Mutations at the interface of a nanobody and a lipocalin-like protein

A methionine on a target loop lay against the nanobody's framework, beside a site of hydrophobic strand residues and scattered charges. The target was a lipocalin-like domain-containing protein from a Bacteroidales bacterium, and the binder was a 118-residue VHH. All structures and binding outcomes were computed, and none was measured. Numbering is sequential along each chain.

Target: MNPFTKLIFLCSILAIMASSCDDEPIETDPAKAILGKWILIEMRGMGTIKIKPNGSYIEYLKDGIMRRYDALDKEMKYTIYYFADSTLNVRIAYFEEDGTELWQKYLFKFSDKNSILTTDMSPWADAMFDVFVEKRIE

Starting nanobody: QVQLVESGGGLVQAGGSLRLSCAASGSTSRMYAMGWYRQAPGKQRDFLAVILIGGETNYADSVKGRFTISRDNAKNTAYLQMNSLKVEDTAVYYCAAALEPHSSIVYWGQGTQVTVSS

Here is the predicted structure of the unmutated complex.
Amino acid sequence: MNPFTKLIFLCSILAIMASSCDDEPIETDPAKAILGKWILIEMRGMGTIKIKPNGSYIEYLKDGIMRRYDALDKEMKYTIYYFADSTLNVRIAYFEEDGTELWQKYLFKFSDKNSILTTDMSPWADAMFDVFVEKRIE
Amino acid sequence: QVQLVESGGGLVQAGGSLRLSCAASGSTSRMYAMGWYRQAPGKQRDFLAVILIGGETNYADSVKGRFTISRDNAKNTAYLQMNSLKVEDTAVYYCAAALEPHSSIVYWGQGTQVTVSS
Repeated sequence: MNPFTKLIFLCSILAIMASSCDDEPIETDPAKAILGKWILIEMRGMGTIKIKPNGSYIEYLKDGIMRRYDALDKEMKYTIYYFADSTLNVRIAYFEEDGTELWQKYLFKFSDKNSILTTDMSPWADAMFDVFVEKRIE
Repeated sequence: QVQLVESGGGLVQAGGSLRLSCAASGSTSRMYAMGWYRQAPGKQRDFLAVILIGGETNYADSVKGRFTISRDNAKNTAYLQMNSLKVEDTAVYYCAAALEPHSSIVYWGQGTQVTVSS
């Protein structure tokens, strides 16, 4: 194999490897990319904890509605969310007596073709855990 | 409305053991996470151990092998078994809990004193 043939062969392999990851368009709008079901696989803050799947999930629905299924108690809880200023915002409490709401703000990042969602509330919260890694299941 | 009540602190000789308890009341839901921290005079509050509702745990390196966290989900209670206690373990021990994994709301107990004498 002469040097010229080696160069052509290496370029072909590199071109194939470079193109194989981008066959499908990747959604870039966070409000669309977040839709679907996710499971928590890791938390960080008090060290790193890997979470074993137990049937619990979070689901982001259209129109700013989200829900959490707790498989241990077999309960579904609903709340609302929105995106603003490169942050994900989730209502964590609502007080019916006066309409007061508590909201939690997260930095967010999608990775692995929008199959991994990492959220980080550490700029705004002092909690037991502040970084959450979630994997898409639908 | 959630209250955390620690118990089991006290005076113990070095090499001894204590078992701390933290009972959560005022919630119909079980705590997602329960953990223990401690603070010695003039120092920052240090993480010790955490246990999740599913049984997953993590420990600070300084207490691995000596301290064991456990929980009773029916009682909404966490426990810290502390063995091979050292004088440097002397501190106020605090329980903390969260109702949900993504919650910035953390409930804290009032603390229980642990004193280890040489």

The first mutant, N58A, replaced a CDR2 asparagine that hydrogen-bonded to the backbone of that methionine, Met46, and touched target Ile49. Its predicted binding was about unchanged, and the starting design was kept. Alanine still reached Ile49, and the lost hydrogen bond appeared dispensable.

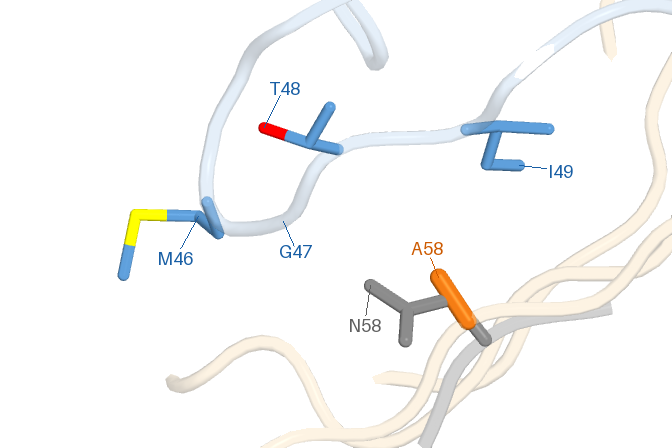
N58A near target Met46 and Ile49, with the old side chain gray, the new one orange and target residues blue. In every panel, a dashed line is a polar contact in that particular model; only those that persist from model to model count as bonds in the text.

S29Q and Y32S altered CDR1, where Ser29 grazed target Lys77 and Tyr32 rested on target Met43. The pair ranked worse. Gln29 remained peripheral, while Ser32 made no stable contact, so losing the ring's cover over Met43 was a plausible cause.

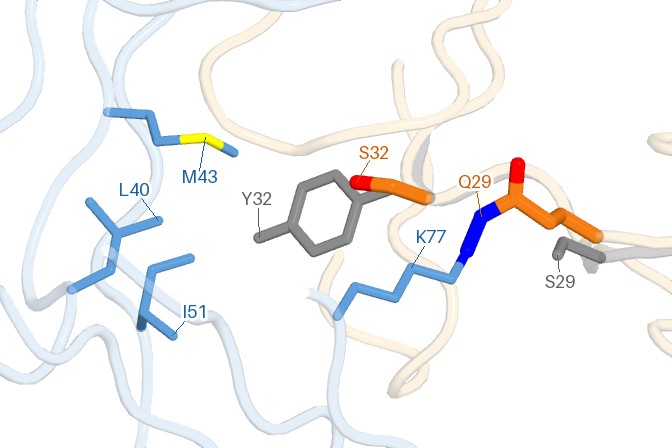
S29Q and Y32S with target Leu40, Met43, Ile51 and Lys77.

L52F and A98L changed a CDR2 leucine set among target Met43, Ile49 and Phe129, and a CDR3 alanine just within reach of target Met128. The modelled interaction became much weaker. No reliable pose emerged; either larger side chain may have crowded the interface.

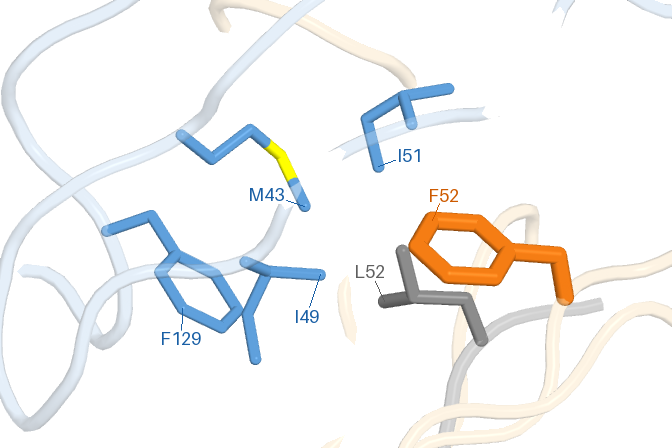
L52F with target Met43, Ile49, Ile51 and Phe129.

Y32L replaced the ring on Met43, and P101G replaced a CDR3 proline that brushed target Leu40, Met43, Arg68 and Phe132. This mutant ranked far worse. It too could not be placed confidently, perhaps because glycine loosened CDR3 or leucine covered Met43 poorly.

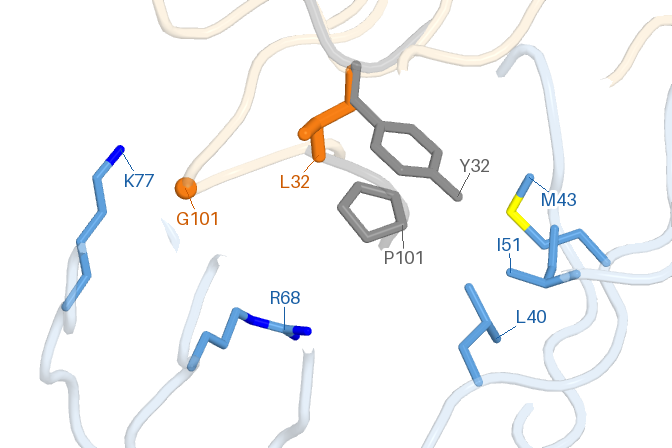
P101G and Y32L, laid onto the earlier design's pose, with target Leu40, Met43 and Arg68.

E56N shortened a CDR2 glutamate that lay on target Ile49 and hydrogen-bonded to the backbone of target Lys52. The mutation was expected to hurt. Asparagine bonded to the target's Lys50 backbone instead and left Ile49, suggesting that glutamate's reach or charge mattered.

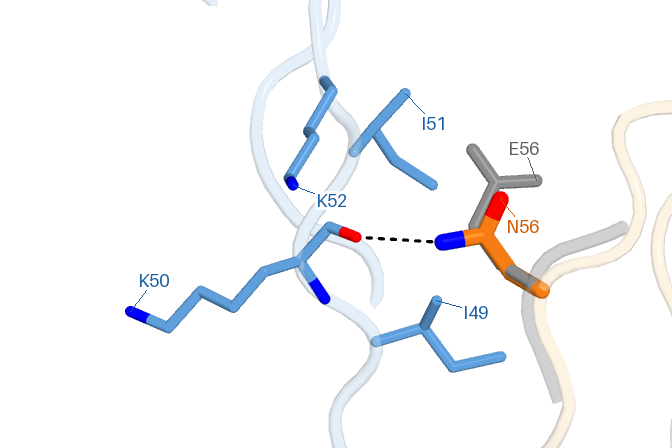
E56N with target Ile49, Lys50, Ile51 and Lys52.

E56W changed the same glutamate, together with H102Q in CDR3. His102 hydrogen-bonded to target Arg68 and Glu134, lay against Arg68 and Phe132, and bonded through its backbone to target Tyr106. The mutant was predicted to bind much more weakly. Gln102 kept the hydrogen bonds but lost the packing against Arg68, while Trp56 kept Ile49 but lost the Lys52 bond. Either change could have been responsible.

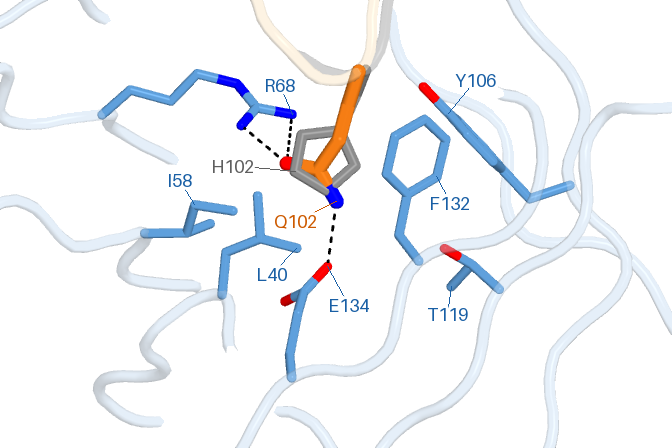
H102Q with target Arg68, Tyr106, Phe132 and Glu134.

Y32L, at the Met43 contact, was next paired with I105Y, at a CDR3 isoleucine touching target Ile92. The pair came out far behind in the prediction. Leu32 found no lasting partner, and Tyr105 met target Leu102 instead of Ile92. The loss of both original hydrophobic contacts probably contributed.

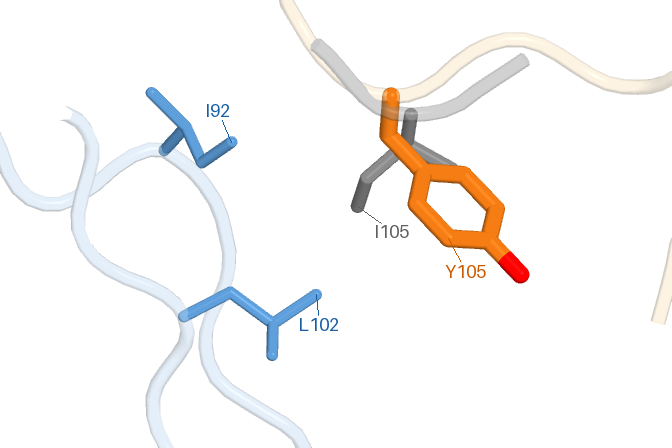
I105Y with target Ile92 and Leu102.

P101M alone replaced the proline that lightly touched Leu40, Met43, Arg68 and Phe132. It ranked worse. Methionine packed against target Leu40, Ile58 and Phe132, but binder Ile105 lost Ile92 and Glu56 lost its Lys52 bond. Proline's constraint on the loop may have been worth more than the added packing.

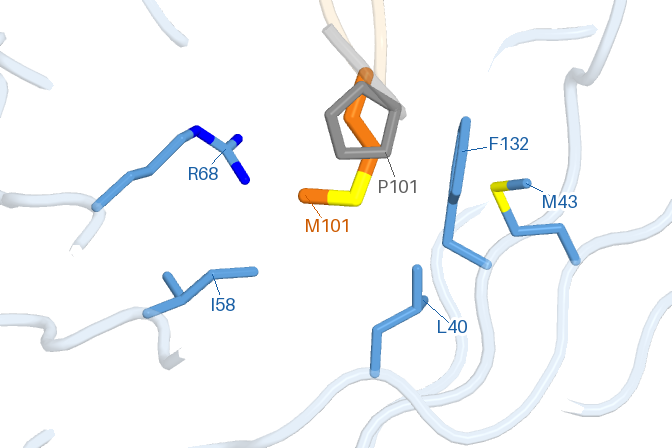
P101M with target Leu40, Ile58 and Phe132.

A33Y enlarged a CDR1 alanine touching target Met128, and I53N replaced a CDR2 isoleucine touching target Leu72. The modelled interaction grew stronger, and this mutant became the best design so far. Tyr33 spanned Met128 and Phe129, while Asn53 stayed against Leu72. An aromatic ring plausibly suited that hydrophobic loop, although neither mutation was tested alone.

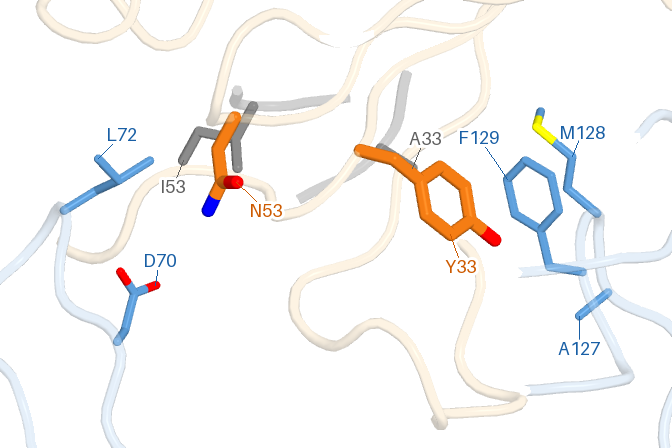
A33Y and I53N with target Asp70, Leu72, Met128 and Phe129.

On this new background, Y32W enlarged the ring resting on Met43. It was predicted to bind more weakly. Tryptophan reached target Leu40 as well as Met43, but binder Glu56 lost its packing against Ile49 and Ile51. The bulkier ring may have shifted the nanobody.

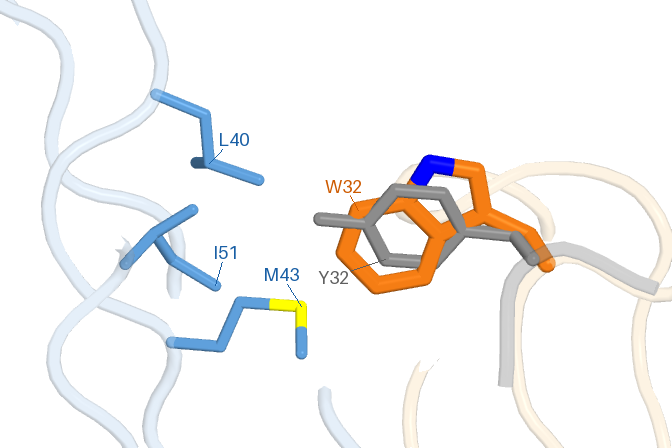
Y32W with target Leu40, Met43 and Ile51.

E56N was then combined with N58H. Glu56 touched Ile49, Ile51 and the Lys52 backbone, while Asn58 touched Ile49 and now bonded to the backbone of target Thr48. The ranking was about level, and neither mutation was retained. Asn56 made little contact, but His58 lay along Ile49 and Lys50 and bonded to the Lys50 backbone, possibly compensating.

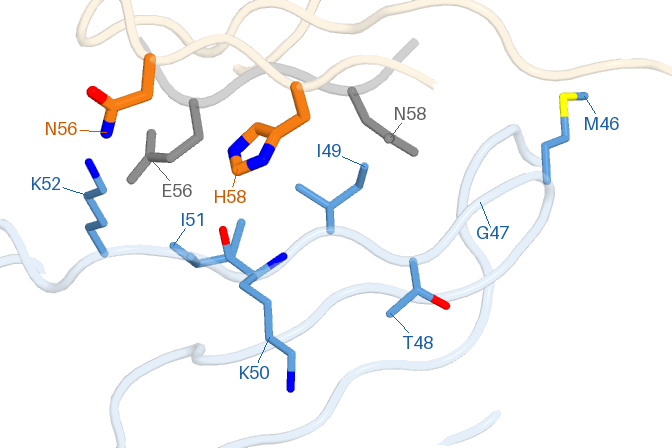
E56N and N58H with target Thr48, Ile49, Lys50 and Lys52.

G54S added a side chain to a CDR2 glycine that skirted target Leu72. It came out ahead in the prediction and was carried forward. Serine only brushed target Asn54 and Leu72, which did not explain the gain. In the framework, Arg45 gained contact with Met46 and a salt bridge to target Asp126, but these had also appeared in the preceding mutant without a net benefit.

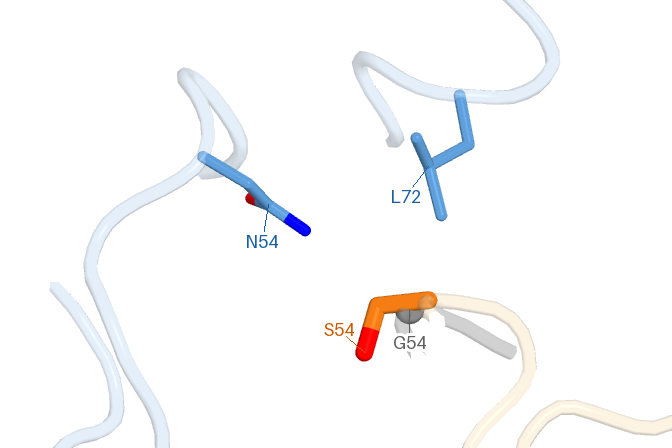
G54S with target Asn54 and Leu72.

Y33L replaced the ring on Met128 and Phe129, and E100T replaced a CDR3 glutamate that formed a salt bridge with target Lys77. The pair was expected to hurt substantially. Leu33 kept both partners, whereas Thr100 only grazed Arg68, and Arg45 lost its bridge to Asp126. The missing charge pairs were a likely cost, though the smaller leucine may have added to it.

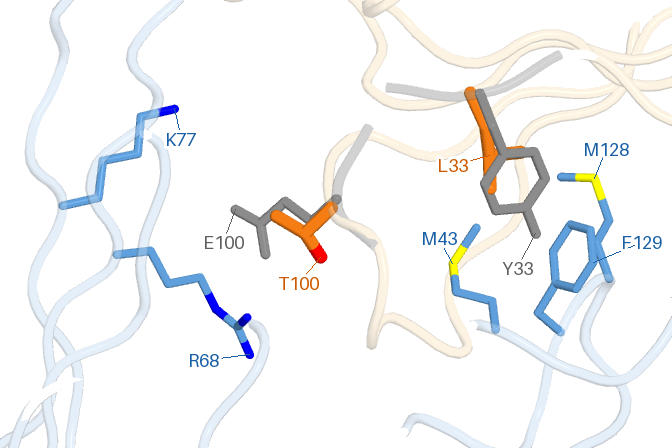
Y33L and E100T with target Arg68, Lys77, Met128 and Phe129.

N58A removed the side chain bonded to the Thr48 backbone, and H102L replaced the histidine, now enclosed by target Leu40, Ile58, Arg68, Phe132 and Glu134. This mutant was predicted to bind more tightly and became the best design so far. Ala58 still touched Ile49. Leu102 gave up the hydrogen bonds to Arg68 and Glu134 but kept Ile58, Phe132 and the backbone bond to Tyr106, while binder Pro101 settled against Arg68. Because N58A had been neutral on the starting background, leucine was the likelier contributor, perhaps because this partly hydrophobic pocket favored a nonpolar occupant.

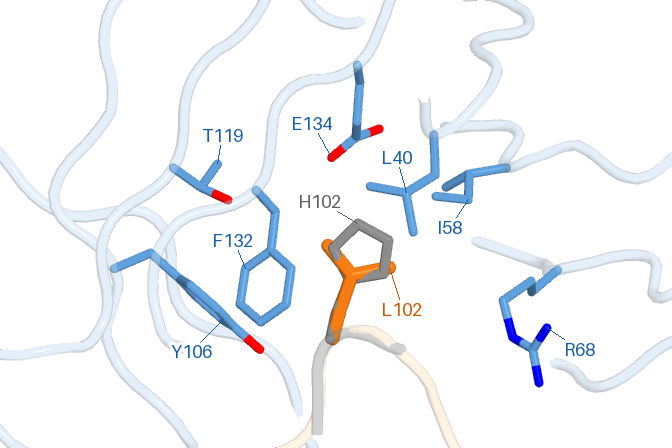
H102L with target Ile58, Arg68, Tyr106, Phe132 and Glu134.

Y33F removed the hydroxyl from the ring on Met128 and Phe129, and P101F replaced the proline against Leu40 and Arg68. The mutant ranked far worse. Phe33 kept its contacts, and Phe101 reached Leu40, Ile58 and Phe132, but the salt bridges from binder Glu100 and Arg45 disappeared. As with P101M, replacing proline may have disturbed CDR3, although Y33F could not be excluded as a cause.

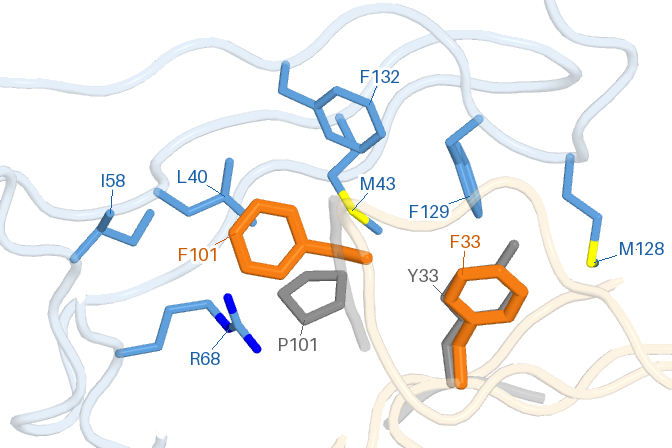
Y33F and P101F with target Leu40, Ile58, Met128, Phe129 and Phe132.

The best design overall carried A33Y, I53N, G54S, N58A and H102L. It ranked far better than the start, with a confidently predicted interface.

Final nanobody: QVQLVESGGGLVQAGGSLRLSCAASGSTSRMYYMGWYRQAPGKQRDFLAVILNSGETAYADSVKGRFTISRDNAKNTAYLQMNSLKVEDTAVYYCAAALEPLSSIVYWGQGTQVTVSS

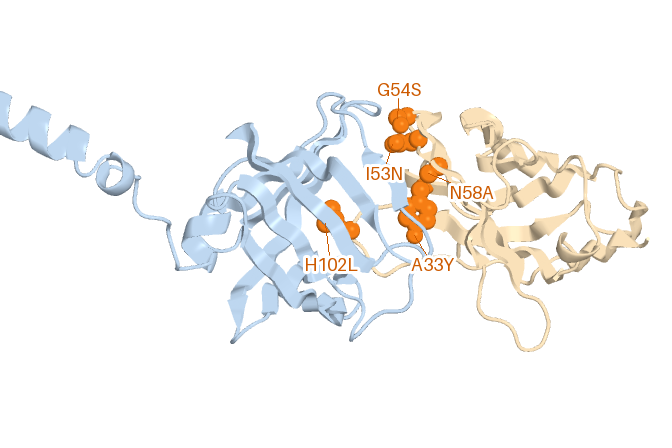
The final complex, with the target pale blue, the binder pale orange and side chains that differ from the start as orange spheres.

Overall, the predictions favored closely fitted hydrophobic contacts edged by charge pairs. The preferred binder placed Tyr32 on target Met43, Tyr33 on Met128 and Phe129, Leu52 on Ile49 and Ile51, Leu102 on Ile58 and Phe132, and Ile105 on Ile92. Its framework residues Tyr37, Arg45, Phe47 and Trp108, none of them varied, surrounded target Met46. Binder Glu100 paired with target Arg68 and Lys77, Arg30 with Asp73, and Arg45 with Asp126. In CDR2, the models favored a long acidic side chain at 56 to reach the Lys52 backbone, asparagine at 53, which finally hydrogen-bonded to target Asp70, and serine at 54; alanine sufficed at 58. They disfavored every tested replacement of Tyr32 or Pro101 and, in paired mutants only, added bulk at 52, 56, 98 or 105 and loss of the charge at 100. Larger side chains that gained local contacts at the expense of others did not improve predicted binding.